Mutations in a minibinder designed against a pyridoxamine 5'-phosphate oxidase domain protein

The target was a pyridoxamine 5'-phosphate oxidase N-terminal domain-containing protein from Bacteria candidate phyla.

Target sequence: MDSQELKSLVSNYLSTQKLMSLATFSDTPWIANLYYVHDSDLNLYFVSKAWREHSKAIDINPNVAVAIADSHQPIYLPQKGIQLHGTAQKIKSIKKLEWMFNMWNKLITEGQGEKMEDPKKFIDAAVSNVYKISPKRIKFFNTQLWPKEQFQILDLAD

Starting binder sequence: DDELSGLSPENFITLFRMVLRDQYGGTDDPGIKKMILDSALEYAKKQSPELYAAAKKYAEIALAQ

In silico complex, binder last:
């Protein structure tokens, strides 16, 4: 299968799911269920506090694995899922707020938030980190497309 | 800017909502929404008149929700 075609199929599947299971490892393995989004290069993004187990593990060892599947997927229907490994890094851009603000100008109406008495809580965004996962290898299971082979592998250089 | 360049507009908005939810508990609160928008306007004002005008227009739309 053409790698660009496979990349499109993986991207479409990622768009159908909301949660990933993220495996990290420093002294011991750890797993967390986290919401994610993806980009056109199939990088995954999530938000977490620096003091979470997976965040601390990534600071020590950036190698990660991810599983994504529908937890309500009926056993009698074709099976679909993602397994991948790659690296996770904290986004450290000095322009972090500029990015959010520039994209805020492009937002249509999706206001989110809780009433706040202290605007310093917004400015203290340092407690919430954005992480980027760069996949090296993605295994895409899809028994509807590949009844016998069951999966295809997408290798992402660098 | 470049770190997030591959995100679709929809996925950037989703990521932005994930940051807000992580910071503020994930419930819609008009006071927090206003504070976030006011803070964004303040940063835009420091950056450029063009960004401020755009941010102000979006803030009016977002507050109407």
């Amino acid at each position: 299968m053409d790698s660009q075609e496979l990349k499109s199929l993986v991207s479409n599947y990622l768009s159908t799911q909301k949660l990933m299971s993220l495996a990290t490892f420093s002294d011991t393995p750890w797993i967390a269920n986290l919401y994610y989004v993806h980009d056109s290069d199939l990088n995954l993004y999530f938000v977490s506090k620096a003091w979470r187990e997976h965040s601390k593990a990534i600071d020590i060892n950036p190698n990660v694995a991810v599983a994504i599947a529908d937890s309500h997927q009926p056993i009698y229907l074709p099976q679909k899922g993602i397994q991948l490994h790659g690296t996770a890094q904290k986004i450290k851009s000095i322009k972090k707020l500029e990015w959010m603000f520039n994209m805020w100008n492009k937002l249509i109406t999706e206001g989110q938030g809780e009433k706040m008495e202290d605007p310093k809580k917004f400015i203290d965004a340092a407690v919430s980190n954005v992480y980027k996962i760069s996949p090296k290898r993605i295994k895409f299971f899809n028994t509807q497309l590949w009844p016998k082979e069951q999966f295809q592998i997408l290798d992402l250089a660098d | 800017d470049d770190e997030l360049s591959g995100l679709s507009p929809e996925n950037f908005i989703t990521l932005f909502r994930m940051v807000l939810r992580d910071q503020y508990g994930g419930t819609d609160d008009p006071g927090i929404k206003k504070m976030i928008l006011d803070s964004a306007l303040e940063y835009a004002k420091k950056q450029s008149p063009e960004l401020y005008a755009a941010a102000k227009k979006y803030a009016e739309i977002a507050l109407a929700q």

All structures and outcomes were computational predictions, and none was confirmed by experiment.

(1) Predicted affinity after the binder mutations D1E and E3L stood below that of the parent sequence, meaning the best design so far. In the binder's N-terminal loop, Asp1 had lacked a stable contact, whereas Glu3 had touched target Ile91 and formed a backbone hydrogen bond to target Tyr45. The variant could not be placed reliably, and neither mutation was kept.

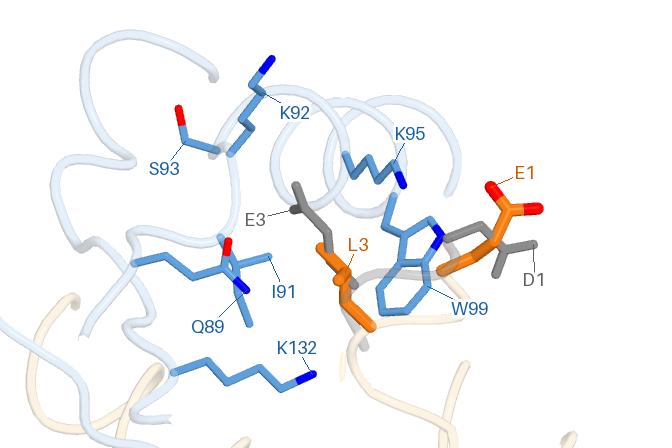
D1E and E3L near target Ile91 and Lys95, with old side chains gray, new ones orange and target residues blue. Only one of the repeated predictions is pictured each time, with dashes for its possible hydrogen bonds; the description keeps to bonds found in a majority of the models.

(2) The binder with T27E and E42M was predicted to bind more strongly and became the parent sequence. Loop position 27 had no steady contact before or after. In helix 2, Met42 replaced an unengaged glutamate and packed against target Trp104 and Leu107 as the pose shifted. Covering these hydrophobic residues plausibly helped, although the mutations were not tested separately.

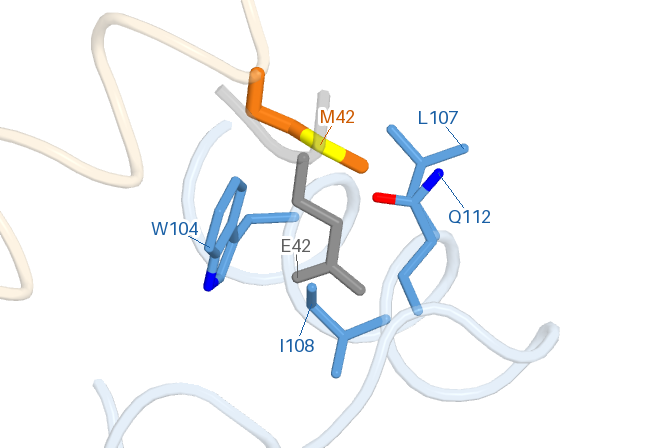
E42M near target Trp104 and Leu107, with the old binder superposed on the new pose.

(3) For modelled binding, S5A was neutral and was not carried forward. Neither serine nor alanine engaged the target steadily from this loop position, suggesting that the hydroxyl contributed little.

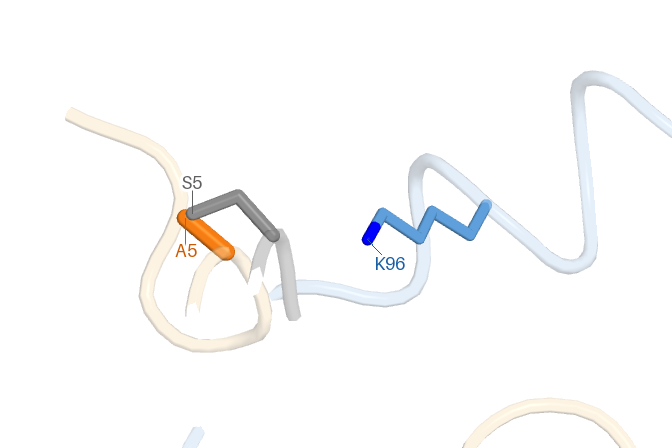
S5A near target Lys96.

(4) Computed affinity after D22N fell below that of the parent sequence. Asp22, in binder helix 1, had lain against target Val47 and Ser128, hydrogen-bonded to Ser128, and held target Lys49 through a salt bridge and a backbone hydrogen bond. Asparagine is similar in size but uncharged, so the loss may have reflected a need for the carboxylate. The variant's pose was uncertain, and Asp22 stayed.

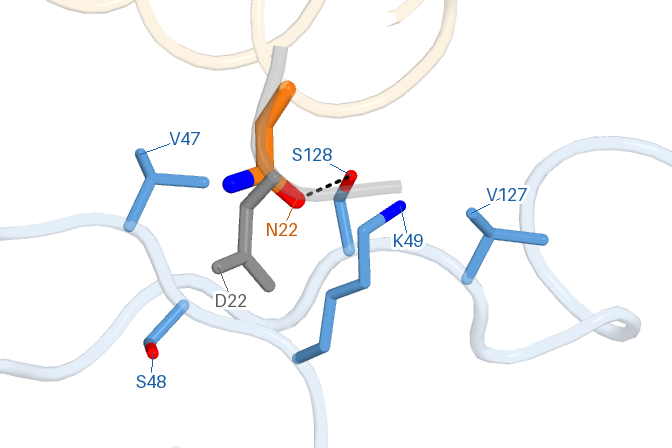
D22N near target Val47, Lys49 and Ser128.

(5) The L7R variant was a far weaker predicted binder and was discarded. Leu7 of the binder's loop had rested against target Asp39 and Tyr45. Arginine gave no dependable pose despite the nearby acid, suggesting that compact nonpolar packing mattered more than a possible charge pair.

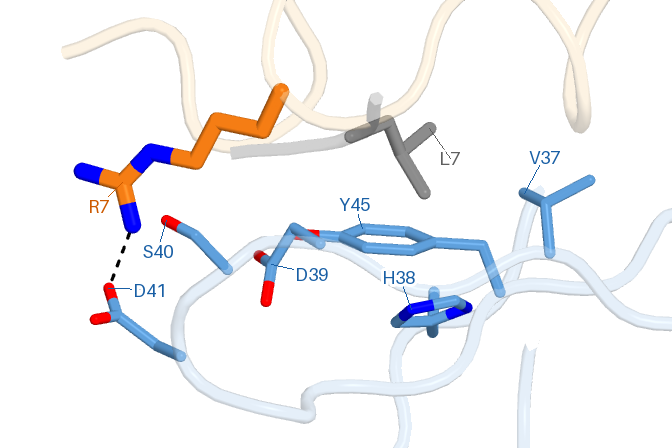
L7R near target Asp39 and Tyr45.

(6) As far as predicted binding went, Q23T was detrimental and was not retained. Gln23, in binder helix 1, had contacted target Ala126. Threonine is shorter and β-branched, and may have reached less well or suited the helix poorly, but no reliable pose was available to show this.

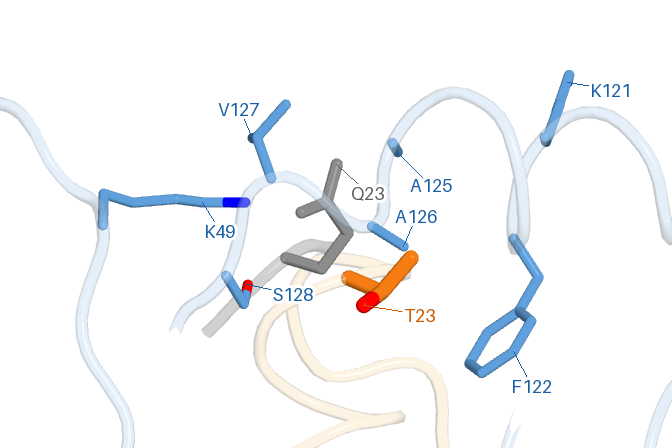
Q23T near target Phe122, Ala126 and Ser128.

(7) Expected affinity after E3L and T14I was lower, and the parent sequence stood. Binder Glu3 had engaged target Tyr45 and Ile91, while binder Thr14 had touched target Val37. The new contacts could not be established. Both variants containing E3L fared worse, which hinted at a role for Glu3 without isolating it.

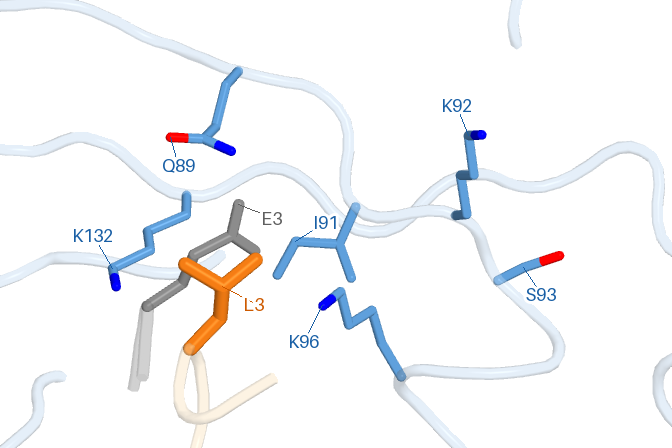
E3L near target Ile91 and Lys132.

(8) The binder carrying N11L was predicted to bind far more weakly and was dropped. Asn11, in binder helix 1, had packed against target Val37 and hydrogen-bonded to the backbone of target His38. A leucine side chain cannot form that bond, which may explain why no convincing pose emerged.

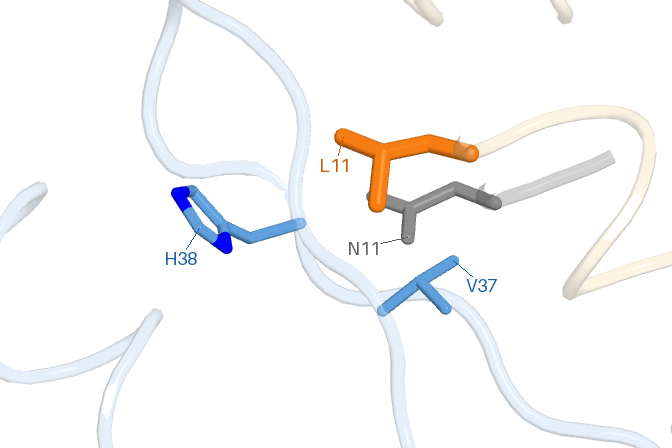
N11L near target Val37 and His38.

(9) Together, V19T and M35E were detrimental to computed binding, and neither was adopted. Binder Val19 had contacted target Val47, and Met35 in binder helix 2 had lain against target Phe101 and Met116. Both mutations put polar groups at hydrophobic contacts, a likely cost, but the pose was unreliable and their effects could not be separated.

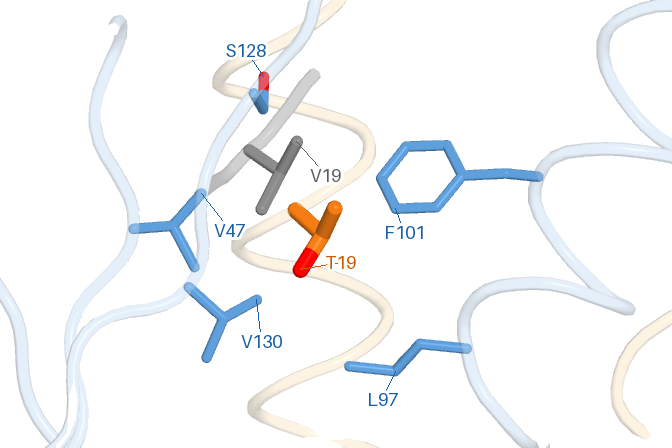
V19T near target Val47, Leu97 and Val130.

(10) Predicted affinity after N11D stood far below that of the parent sequence, so Asn11 remained. Aspartate preserves roughly the shape that had fitted against target Val37, but adds a charge and cannot donate a side-chain hydrogen bond to the target's His38 backbone. Like leucine, it gave no trustworthy pose, pointing to the amide as the useful feature.

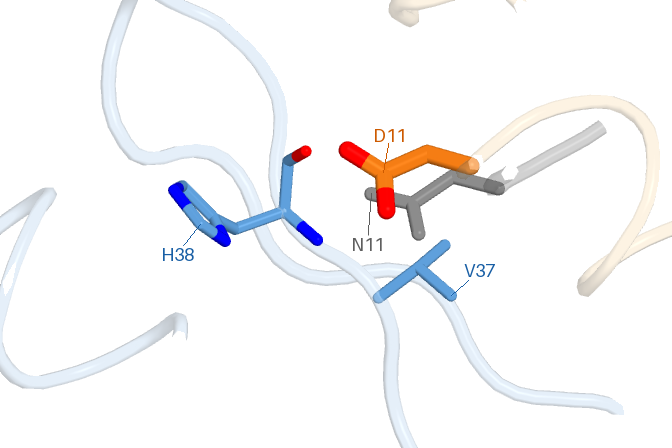
N11D near target Val37 and His38.

(11) With L7Y, the binder was modelled as far weaker, and the mutation was rejected. No well-defined arrangement replaced the packing of binder Leu7 against target Asp39 and Tyr45. Tyrosine and arginine are both larger and more polar than leucine, so either property could have been responsible.

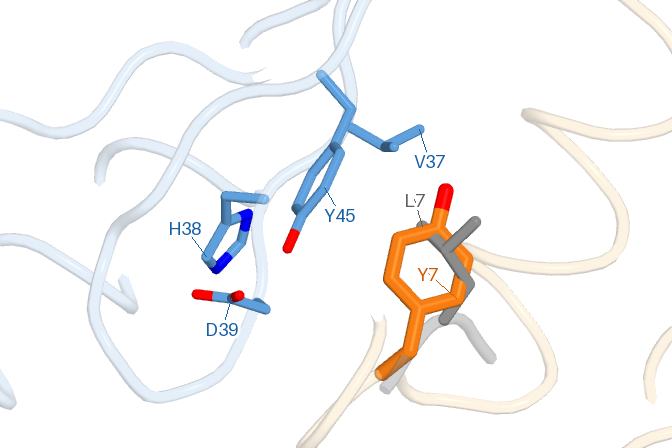
L7Y near target Asp39 and Tyr45.

(12) For predicted binding, Q23M was highly beneficial, and it entered the parent sequence. Whereas binder Gln23 had touched target Ala126, Met23 lay against Trp99, Met100, Met103 and Trp104 of a target helix. A long, flexible, nonpolar side chain probably suited this aromatic and sulfur-rich surface, as neither glutamine nor threonine had.

The pose also shifted, bringing binder Leu4, Phe16 and Arg21 against target Ile94, Trp99 and Tyr35, respectively. Binder Leu15 left target Tyr45, binder Phe16 left target Leu97, and binder Asp22 lost its backbone hydrogen bond to target Lys49. The gain may therefore have owed something to the wider repacking.

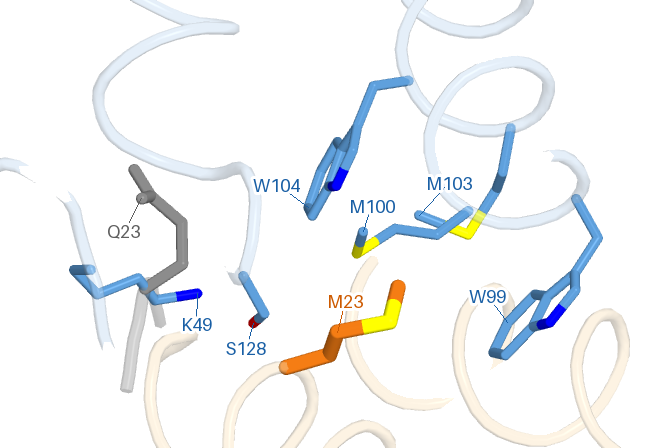
Q23M near target Trp99, Met100, Met103 and Trp104, with the old binder superposed on the new pose.

(13) Modelled affinity after L15V and D22M lay far below that of the parent sequence, which was retained. Binder Leu15 had contacted target Val37 and Val130, and binder Asp22 had kept its salt bridge to target Lys49 and hydrogen bond to target Ser128. Valine shortened a hydrophobic side chain and methionine removed the charge. Either could have caused the loss, and the variant's placement was uncertain.

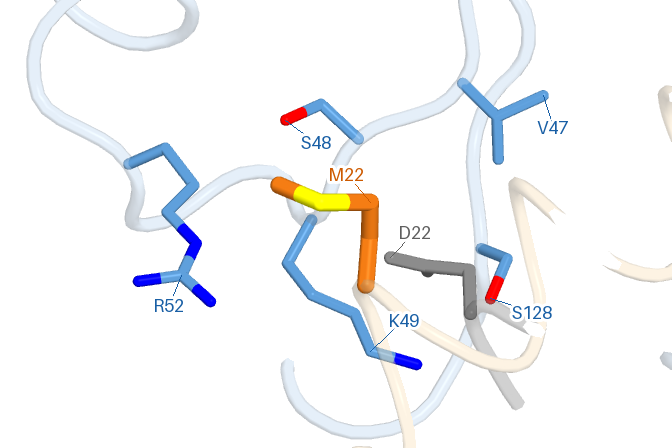
D22M near target Lys49 and Ser128, with the variant superposed on the earlier pose.

(14) The G25D variant was a stronger predicted binder and became the parent sequence. Neither glycine nor aspartate at this helix 1 position touched the target consistently, so the contacts did not explain the gain.

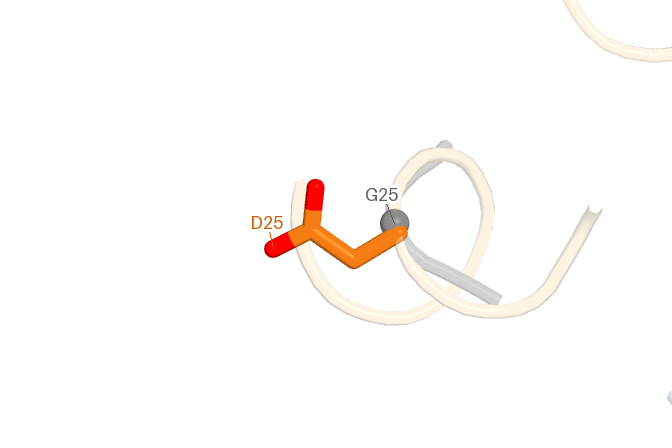
G25D, with no target residue close enough to be drawn.

(15) In terms of expected binding, L15D with I36K was severely detrimental, and both were set aside. Binder Leu15 had packed against target Val37 and Val130, and Ile36 in binder helix 2 against target Met103 and Trp104. No credible pose resulted. Burying a charge at either hydrophobic patch was probably costly, though the share of each was unknown.

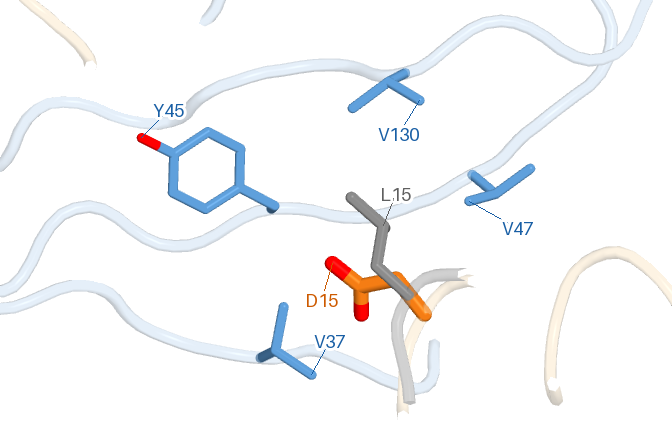
L15D near target Val37 and Val130, with the variant superposed on the earlier pose.

(16) Computed affinity after F16M dropped far below that of the parent sequence, and Phe16 was kept. Its ring had rested against target Trp99, whereas Met16 found no steady partner. Binder Met18, Val19 and Met23 also lost contact with target Phe46, Leu97 and Met103, respectively. New contacts from binder Met35 to target Trp104 and from binder Met42 to target Met103 did not compensate, suggesting that the aromatic ring helped seat helix 1.

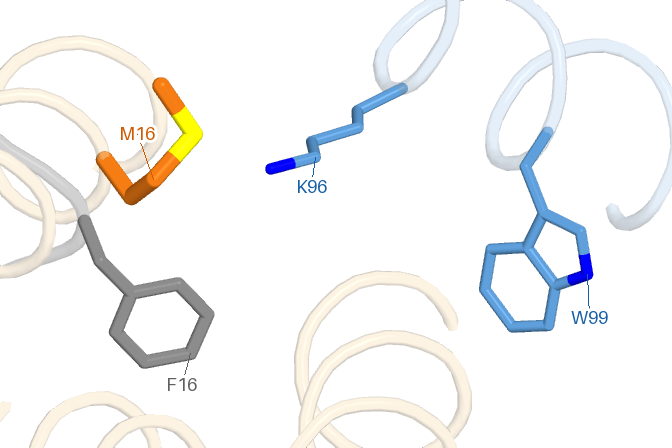
F16M near target Lys96 and Trp99.

(17) The binder with I36V was expected to be far weaker and was not pursued. Binder Ile36 had contacted target Met103 and Trp104. Valine is only one carbon smaller, yet the variant could not be positioned with confidence, suggesting that side-chain volume mattered here as well as hydrophobicity.

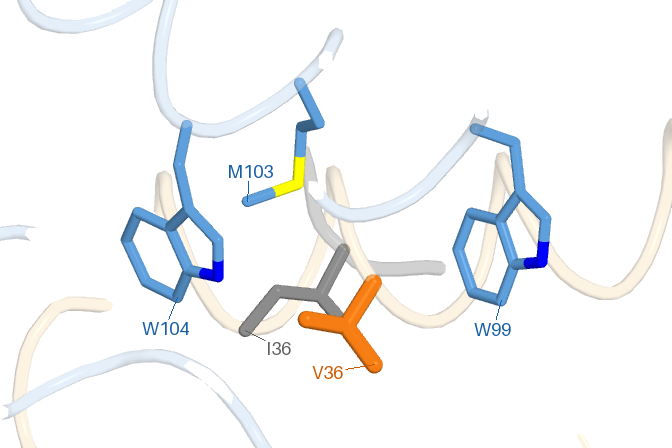
I36V near target Met103 and Trp104, with the variant superposed on the earlier pose.

(18) For computed binding, V19I was neutral, and the parent sequence was unchanged. Like valine, binder Ile19 touched target Val47, but it exchanged target Leu97 for Val130, while binder Met18 lost target Phe46. The extra carbon appeared to redistribute the packing without improving it.

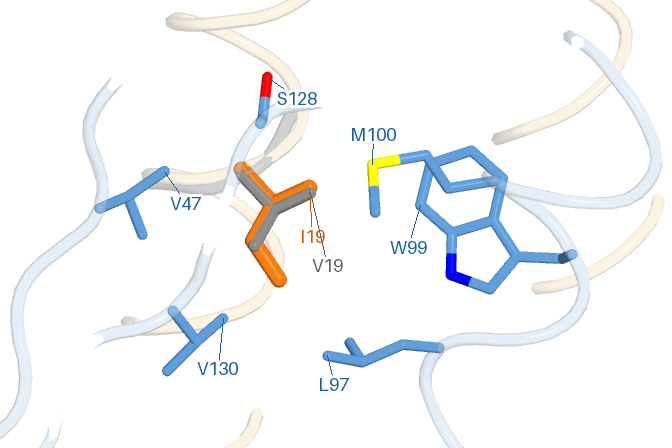
V19I near target Val47, Leu97 and Val130.

(19) Predicted affinity after L7V and N11L stood far below that of the parent sequence, and neither was carried forward. Binder Leu7 had packed against target Asp39 and Tyr45, but Val7 only grazed Tyr45. Binder Leu11 contacted target Val37, Asp39 and Tyr45, without asparagine's bond to the target's His38 backbone.

In the shifted pose, binder Gly6 lost its backbone hydrogen bond with target Ser40. Binder Leu15 traded target Val130 for Tyr45, and binder Met18 traded target Phe46 for Val37. Nonpolar packing apparently could not replace the hydrogen bonds. N11L alone had been very damaging in an earlier parent, so the contribution of L7V remained unclear.

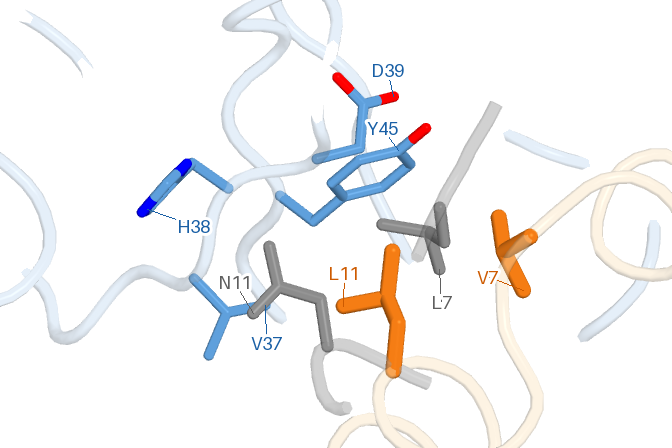
L7V and N11L near target Val37, His38, Asp39 and Tyr45.

The best design overall was variant 14, which carried Q23M, G25D, T27E and E42M and was predicted to bind far better than the starting design, with a confidently modelled interface.

Final binder sequence: DDELSGLSPENFITLFRMVLRDMYDGEDDPGIKKMILDSALMYAKKQSPELYAAAKKYAEIALAQ

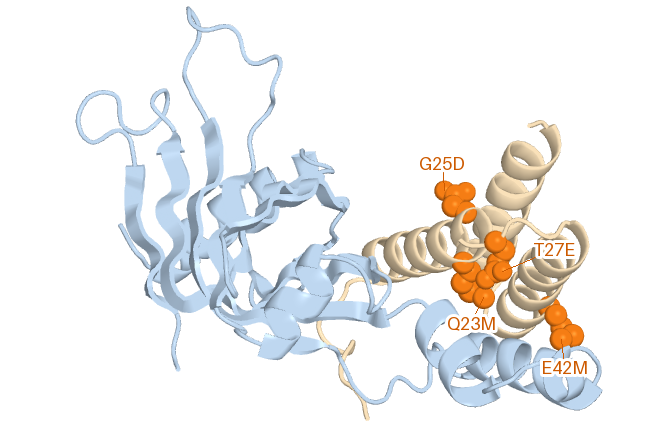
The final complex, with the target pale blue, the binder pale orange and side chains that differ from the start as orange spheres.

The predictions favored a binder that covered both the target's strands and the adjoining helix. Along the strands, they favored aliphatic binder residues: Leu7 against target Asp39 and Tyr45, Leu15 against target Val37 and Val130, and valine or isoleucine at position 19 against target Val47. The preferred polar anchors were an amide at binder position 11 for the target's His38 backbone and a carboxylate at position 22 for target Lys49 and Ser128.

On the target helix bearing Trp99, Met100, Met103 and Trp104, the predictions favored the binder's aromatic Phe16, flexible nonpolar Met23 and branched Ile36. Binder Asp25 helped for reasons that were unclear. Binder Glu27 and Met42 were supported only as a pair: in the final model, Glu27 touched target Trp104 and Met42 no longer made a steady contact. The predictions disfavored large polar residues at binder position 7, replacement of either polar anchor, loss of the ring at 16, shortening at 36, and new charges at hydrophobic contacts.